Student: The target is a fimbrial protein from Morganellaceae: MILKLVEFLLTWQWPADENDIFLQSITIKYNPIATTCDFSNKGLVVNLPIVSISDIKNINRPGYQLFTLNFSYSDFLAGNKTTRNIVMFLASNNLHSADKTVLINTIQQGAKGVGFRLVHRNKTLSPILFSSSESVQGNATSIFNIAAGSALAPSFSIDMGAYYYAYDLNNLSTGKIISTATLVFSYD

The starting binder has 63 residues: QKQKARLIFNASLSKKGNPNTQVRIISFDGDLTEEELQKIIEELEAQAEADLAAAEAEEEEEQ

This is the structural model for those sequences.
């Protein structure tokens, strides 16, 4: 094994047959890139407490529910750096037509005039802005970003909050509220 | 290579609310198809009906 590695280094020429195996082990692949982030979980259901119409009108961020997104890098090695910018954003097919911070109810016979907003726990002043497309971030909030050349931790997490939001106070009604979003990693 | 995960938000609005409603966070391994996502939504809808009915029954007791 070591002899084959030394031979490669001296000749800059790889022996052709599979017994160089390997010394494949000897094939020096410089791979300074962690190539992907991955969810630890591919799907998440966040259940919010049941609230009243009075709560909607009187409480800031009614029914607020914390949840955590967990991530790891595939093939992580200590000291790995990314060669691409990594951006994470949220998209949904269930956005309010005029306010892209609001997830609307998908349930036809459910509550009206109310949906959900999200916040990043460490940035609690502004609700998350969604993209209407999983393919294009557009103006969607960057939930997470890493500049090219940055060192990577083996894993990380992002704490978020979800809450009820009334986008039509004159049309509030009781019932079920279910909506969806997609969390997307984008590499430039 | 694009990685993505699906988030589902499940809630109910009642006349009185129920701060004691049990909150659950449920996770899935693997990619969800649109059919699987819809199935989960239907199951959550049925559960939300039960939770809302329980909350409304408690509202009647307190009156």
């Amino acid at each position: 094994m070591i002899l084959k590695l030394v031979e490669f280094l001296l000749t800059w020429q790889w022996p052709a047959d599979e017994n160089d195996i390997f010394l494949q082990s000897i094939t020096i692949k410089y791979n300074p890139i962690a190539t992907t982030c991955d969810f630890s979980n591919k799907g998440l259901v966040v259940n919010l407490p049941i609230v009243s119409i009075s709560d909607i009108k009187n409480i800031n961020r009614p029914g607020y529910q914390l949840f955590t997104l967990n991530f790891s890098y595939s093939d992580f090695l200590a000291g790995n750096k990314t060669t691409r910018n990594i951006v994470m954003f949220l998209a949904s097919n269930n956005l309010h037509s005029a306010d892209k911070t609001v997830l609307i109810n998908t349930i036809q016979q459910g509550a009206k005039g109310v949906g959900f907003r999200l916040v990043h726990r460490n940035k609690t002043l502004s609700p998350i802005l969604f993209s209407s497309s999983e393919s294009v971030q557009g103006n969607a909030t960057s939930i997470f970003n890493i500049a090219a050349g940055s060192a990577l931790a083996p894993s990380f997490s992002i704490d978020m909050g979800a809450y009820y939001y009334a986008y039509d106070l004159n049309n509030l009604s009781t019932g079920k509220i279910i909506s969806t979003a997609t969390l997307v990693f984008s590499y430039d | 290579q694009k990685q993505k995960a699906r988030l589902i938000f499940n809630a109910s609005l009642s006349k009185k609310g129920n701060p004691n409603t049990q909150v659950r966070i449920i996770s899935f391994d693997g990619d969800l198809t649109e059919e699987e996502l819809q199935k989960i939504i239907e199951e959550l809808e049925a559960q939300a009906e039960a939770d809302l009915a329980a909350a409304e029954a408690e509202e009647e007791e307190e009156q």

Where do they meet?

Tutor: The binder's first strand lies in a largely hydrophobic groove, pairing with the target's strand from Gly175 to Phe185 and with the stretch around target Val46. A second strand and a helix add contacts alongside. All structures here are computed, and each change in binding comes from a model's assessment of the predicted interface, not from measurement.

Student: What does F28A+E49D do?

Tutor: Predicted binding is about the same, so the start remains the working design. Binder position 28 loses its packing on target Gly43 and Val45, while Asp49 in the helix keeps the salt bridge to target Lys176.

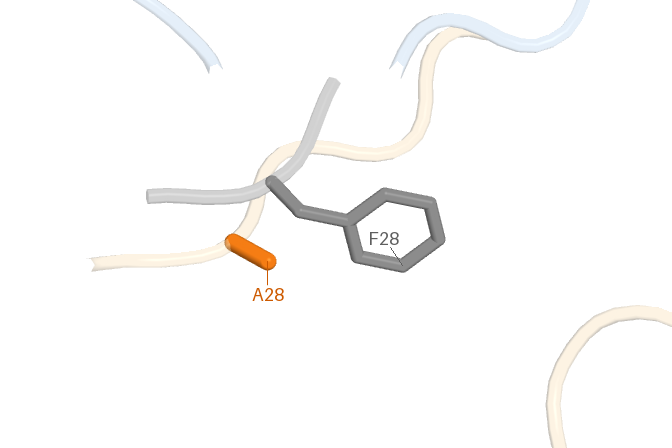
F28A, with the old binder laid onto the new pose and no target residue near enough to draw; close-ups show old side chains gray, new ones orange and target residues blue. Each close-up shows one of several predicted models, with close polar atoms joined by dashes; the text goes by what most predictions agree on, which may be fewer bonds.

Student: And L7I+N10A, in the first strand?

Tutor: This is predicted to boost binding, and becomes the working design. Binder Ile7 packs against target Ala181 rather than Leu44, and Ala10 gives up asparagine's hydrogen bonds to target Val46, Asn47 and Leu48. Binder Gln1 gains backbone pairing with target Tyr187. The strand seems to settle toward that side of the groove, though neither substitution can be credited alone.

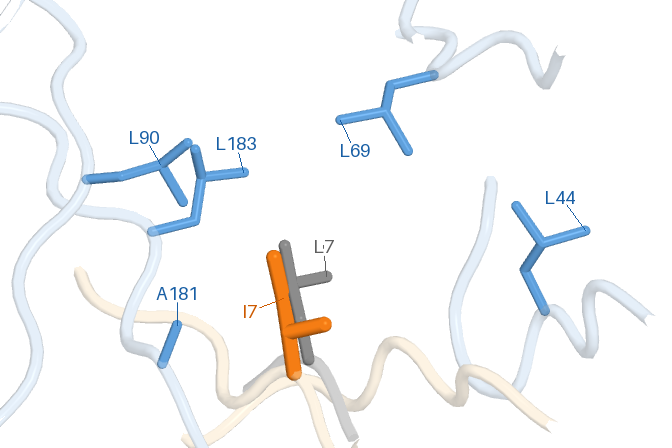
L7I among target Leu44, Leu69, Ala181 and Leu183.

Student: What about Q3K+A5I?

Tutor: Predicted binding hardly changes, and the pair is left behind. Binder Ile5 adds hydrophobic packing on target Phe39, Phe71 and Leu183, but Lys3 loses glutamine's hydrogen bonds to target Cys37 and Tyr187. Gain and loss may cancel.

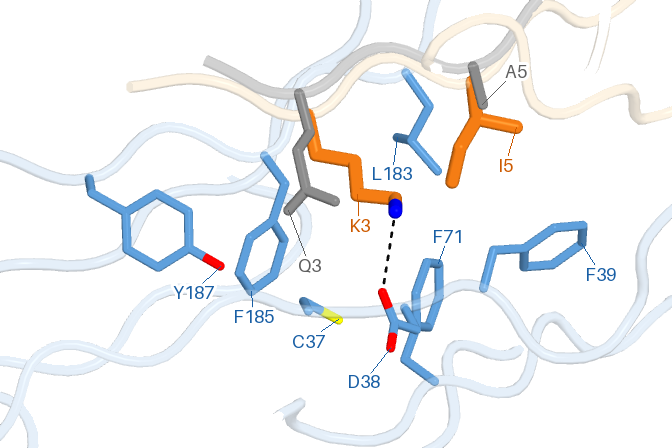
Q3K+A5I near target Cys37, Phe39, Phe71 and Tyr187.

Student: How does A10S+N18L fare?

Tutor: It is predicted to bind about as well, so the working design stays. Binder Ser10, like alanine, only grazes the target. Loop residue Leu18 reaches target Val51, Ile56 and Tyr164, but binder Ala11 and Leu13 lose packing on the latter two, suggesting an exchange of contacts.

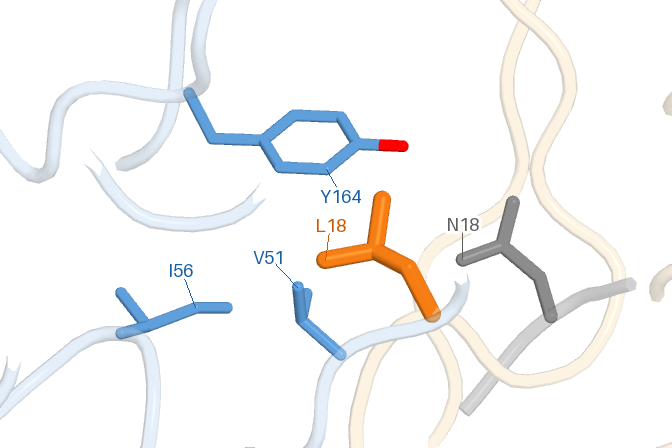
N18L beside target Val51, Ile56 and Tyr164.

Student: And I7P+L13F?

Tutor: Predicted binding is far weaker, with no reliable placement of the binder. Its Ile7 normally pairs with the backbone of target Ala181, and its Leu13 nestles against target Ile53 and Ile56. Proline has no amide hydrogen to donate, so it plausibly disrupts the strand pairing.

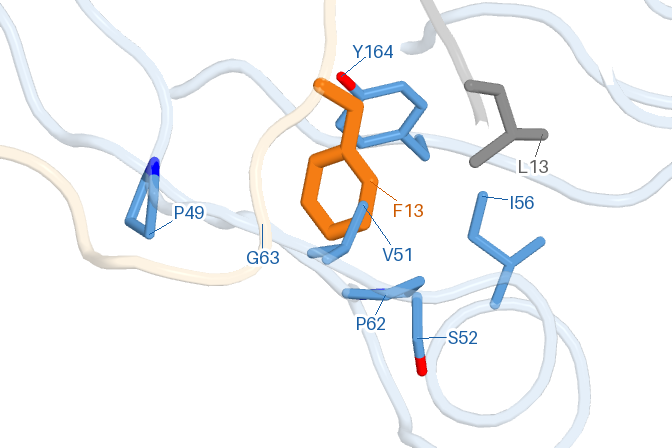
L13F laid onto the earlier pose, near target Val51, Ile56 and Tyr164.

Student: What happens with K2H+G17W?

Tutor: The pair is predicted to diminish binding. Binder His2 loses lysine's contact with target Ser135, and the bulky loop residue Trp17 finds little to touch. The binder shifts, losing its hydrogen bonds to target Tyr187 and pairing with target Leu44 again, as at the start.

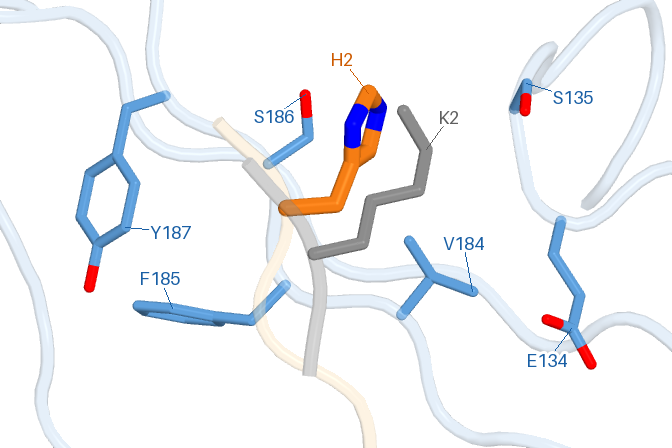
K2H near target Ser135, Val184 and Ser186.

Student: And K4G+A10Y?

Tutor: That variant is predicted to bind worse. Glycine removes binder Lys4's salt bridge to target Glu134 and its packing on target Thr182, while Tyr10 offers almost no contact in return. Glycine also favors strands poorly, which may explain the lost hydrogen bonds at binder Gln1 and Gln3.

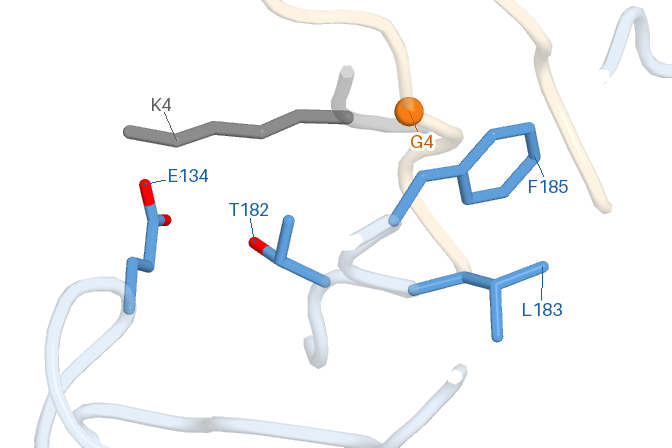
K4G near target Glu134 and Thr182.

Student: What does L13F+K15Y give?

Tutor: Predicted binding is weaker. Binder Phe13 touches more of the target than leucine does, including Val51, Val114 and Leu172, but Tyr15 replaces the loop's backbone hydrogen bond to target Ile53 with packing. More contact need not mean better fit. The complex still forms with Phe13, which points toward proline as the main problem in I7P+L13F.

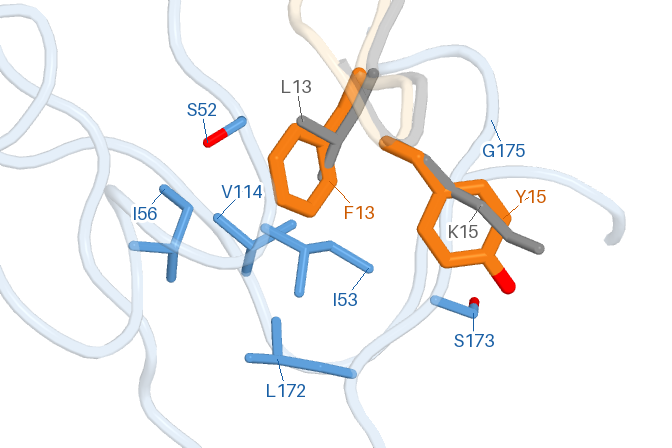
L13F+K15Y near target Ile53, Ile56, Val114 and Leu172.

Student: How about F9Y+S12R?

Tutor: It is predicted to bind much worse, and no dependable complex emerges. Binder Phe9 sits among target Leu103, Phe116 and Leu118, where tyrosine's hydroxyl would probably be costly to bury. Arg12, replacing a serine with little contact, could also contribute.

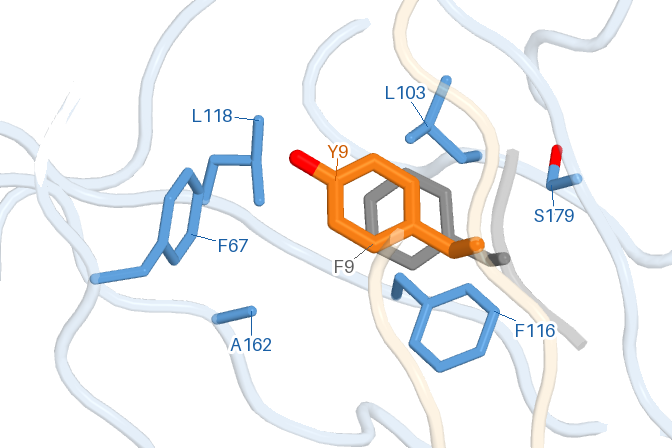
F9Y among target Phe67, Leu103, Phe116 and Leu118.

Student: And F9N+A48K?

Tutor: Predicted binding is again far weaker, and the binder's position is uncertain. Its small, polar Asn9 would leave that greasy pocket underfilled, and its Lys48 would put a positive charge near target Lys176. Both replacements of binder Phe9 add polarity, a likely shared cause.

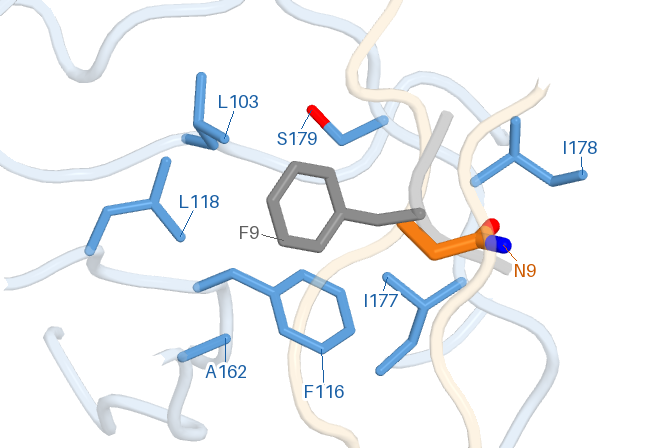
F9N laid onto the earlier pose, near target Leu103, Phe116 and Leu118.

Student: What comes of R6M+L44F?

Tutor: Together they are predicted to diminish binding. Binder positions 6 and 44, in the strand and helix, only brush the target before and after. Binder Gln1 loses its pairing with target Tyr187, but the local contacts don't explain why.

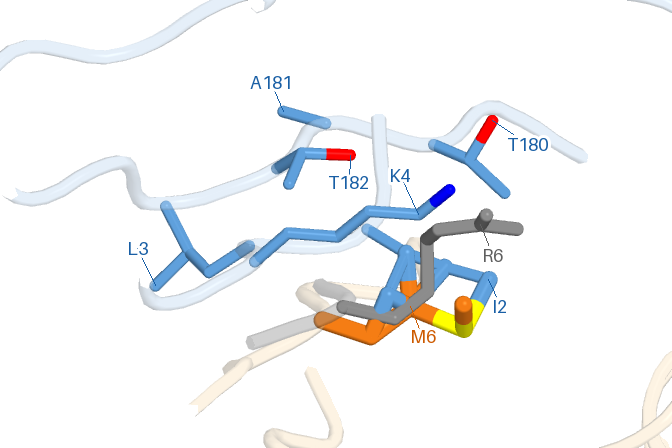
R6M near target Thr180, Ala181 and Thr182.

Student: And T21N+E49D?

Tutor: Predicted binding is stronger, and this becomes the working design. In the binder's loop, Asn21 keeps threonine's hydrogen bonds to target Leu48 and Tyr164, while Asp49 keeps the bridge to target Lys176. Binder Leu13 gains packing on target Val114, Tyr164 and Ile177, so the benefit may be indirect. E49D appeared earlier without a gain, but neither substitution is tested alone.

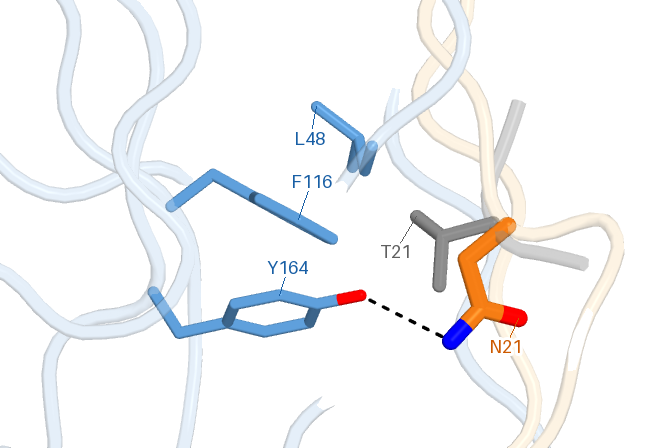
T21N beside target Leu48, Phe116 and Tyr164.

Student: What does S12V+N18K do from there?

Tutor: It is predicted to bind worse. Binder Val12 and Lys18 both pack on target Ile50, where their predecessors made little contact. But the binder shifts, with its Ile7 leaving target Ala181 for Leu44 and its Phe9 losing packing on target Ser179. That resembles the starting arrangement.

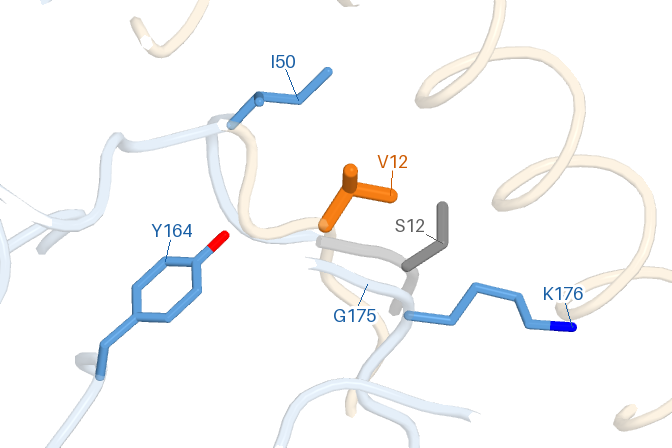
S12V near target Ile50, Tyr164, Gly175 and Lys176.

Student: And Q1S+Q22P?

Tutor: This step is predicted to diminish binding. Binder Gln1 held target Thr35 and Tyr187, and Gln22, in the second strand, rested on target Val45. Neither replacement keeps a lasting contact, and the first strand again moves toward target Leu44.

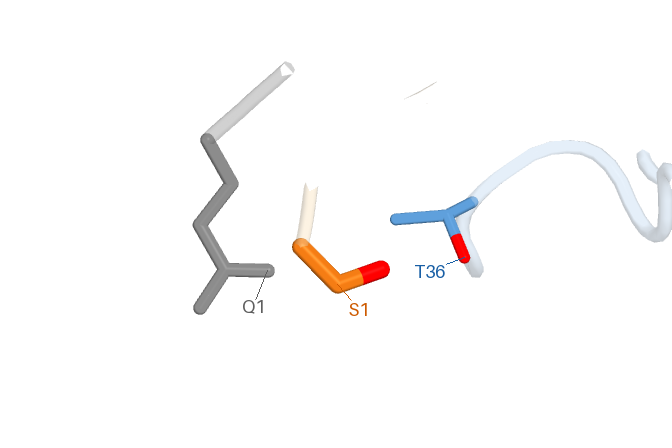
Q1S near target Thr36, with the old binder laid onto the new pose.

Student: What about V23P+R24K?

Tutor: Predicted binding is much weaker. Binder Pro23 loses valine's backbone hydrogen bond to target Val46, and Lys24 loses arginine's packing on target Val45. They contact target Asn47 instead as the binder shifts. Proline probably upsets the second strand's pairing.

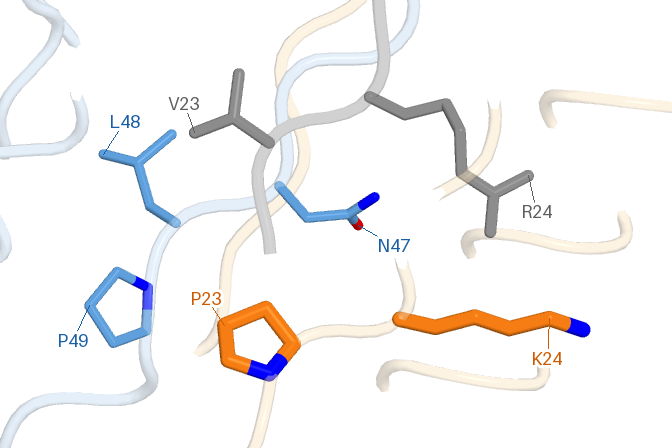
V23P+R24K near target Asn47, Leu48 and Pro49, with the old binder laid onto the new pose.

Student: How does R6H+K16N turn out?

Tutor: The variant is predicted to bind far worse. Binder His6 loses arginine's hydrogen bond to target Thr182 and pairs with target Lys42 and Leu44 as the binder shifts. Loop position 16 stays peripheral. Both replacements of binder Arg6 accompany losses, so it may help position the strand.

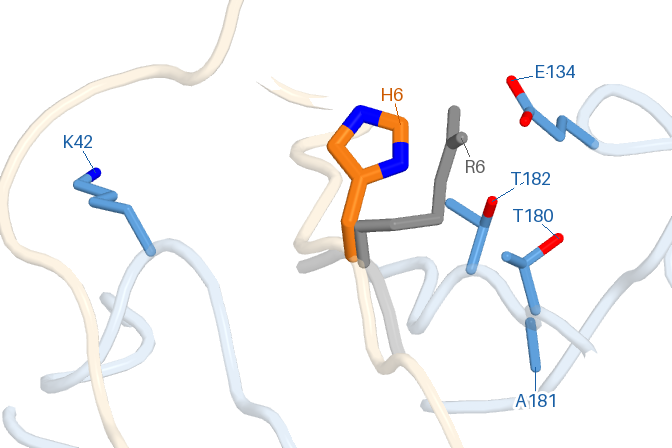
R6H near target Lys42, Glu134 and Thr182.

Student: And Q3K+N18K?

Tutor: These are predicted to diminish binding sharply. Binder Lys3 gains a salt bridge to target Asp38 but gives up glutamine's hold on target Cys37 and Tyr187. Binder Lys18 packs on target Ile50, and the pose shifts. Q3K was tolerated beside A5I, whereas both variants with N18K shift, which casts some suspicion on Lys18.

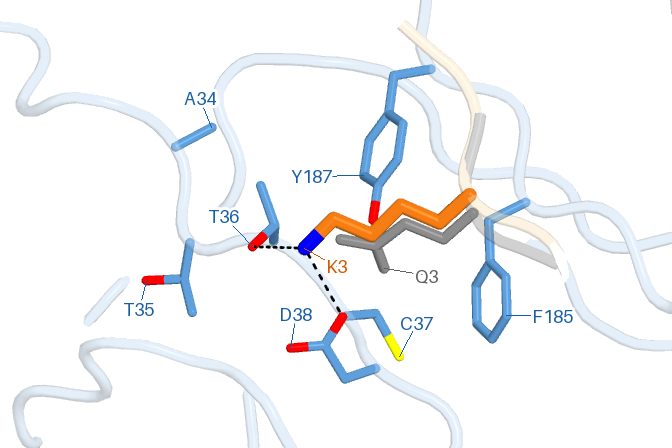
Q3K near target Cys37, Asp38 and Tyr187.

Student: What about A10L+Q22D?

Tutor: Predicted binding is far weaker. Binder Leu10 packs on target Asn47 and Ile178 and restores the backbone bonds to target Val46 and Leu48 that Asn10 made, while Asp22 loses glutamine's contact with target Val45. The larger side chain at position 10 may favor the starting arrangement.

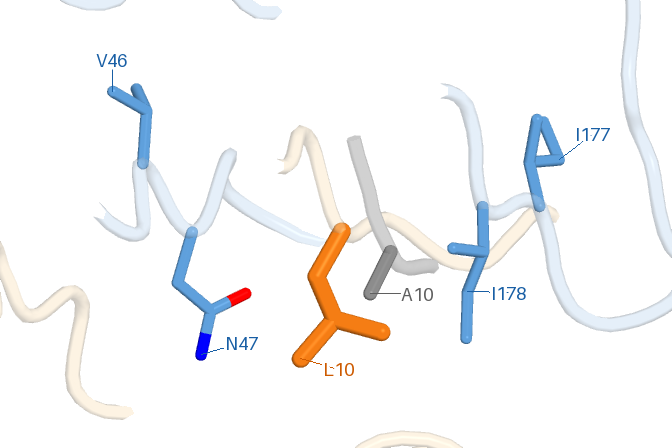
A10L among target Val46, Asn47, Ile177 and Ile178.

Student: Which design is best overall?

Tutor: The one carrying L7I+N10A+T21N+E49D, which is predicted to bind far better than the start, with a confidently modelled interface: QKQKARIIFAASLSKKGNPNNQVRIISFDGDLTEEELQKIIEELEAQADADLAAAEAEEEEEQ

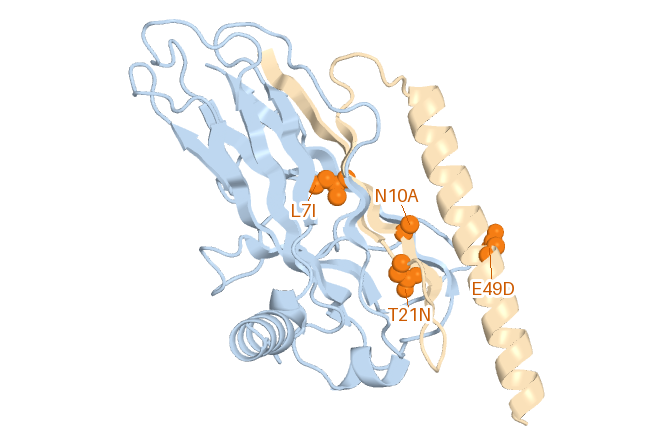
The final complex, with the target pale blue, the binder pale orange and side chains that differ from the start as orange spheres.

Student: So what does this target want from a binder?

Tutor: The predictions favor a strand paired along target Gly175 to Tyr187, with a second strand pairing with target Leu44 and Val46. Hydrophobic side chains on the binder fill the groove: Ile7, Leu13 and especially Phe9. Its Gln1 and Gln3 hold the end by target Tyr187, its Lys4 meets target Glu134, and its Arg6 bonds to target Thr182. Small alanine or serine suits binder position 10, a hydrogen-bonding residue at 21 reaches target Tyr164, and acidic residues at 45 and 49 complement target Lys176.

Because the substitutions come in pairs, these are inferences. Still, the predictions argue against proline in either strand, polarity at binder position 9, bulk at 10 and lysine at 18, and against new contacts that draw the first strand back toward target Leu44.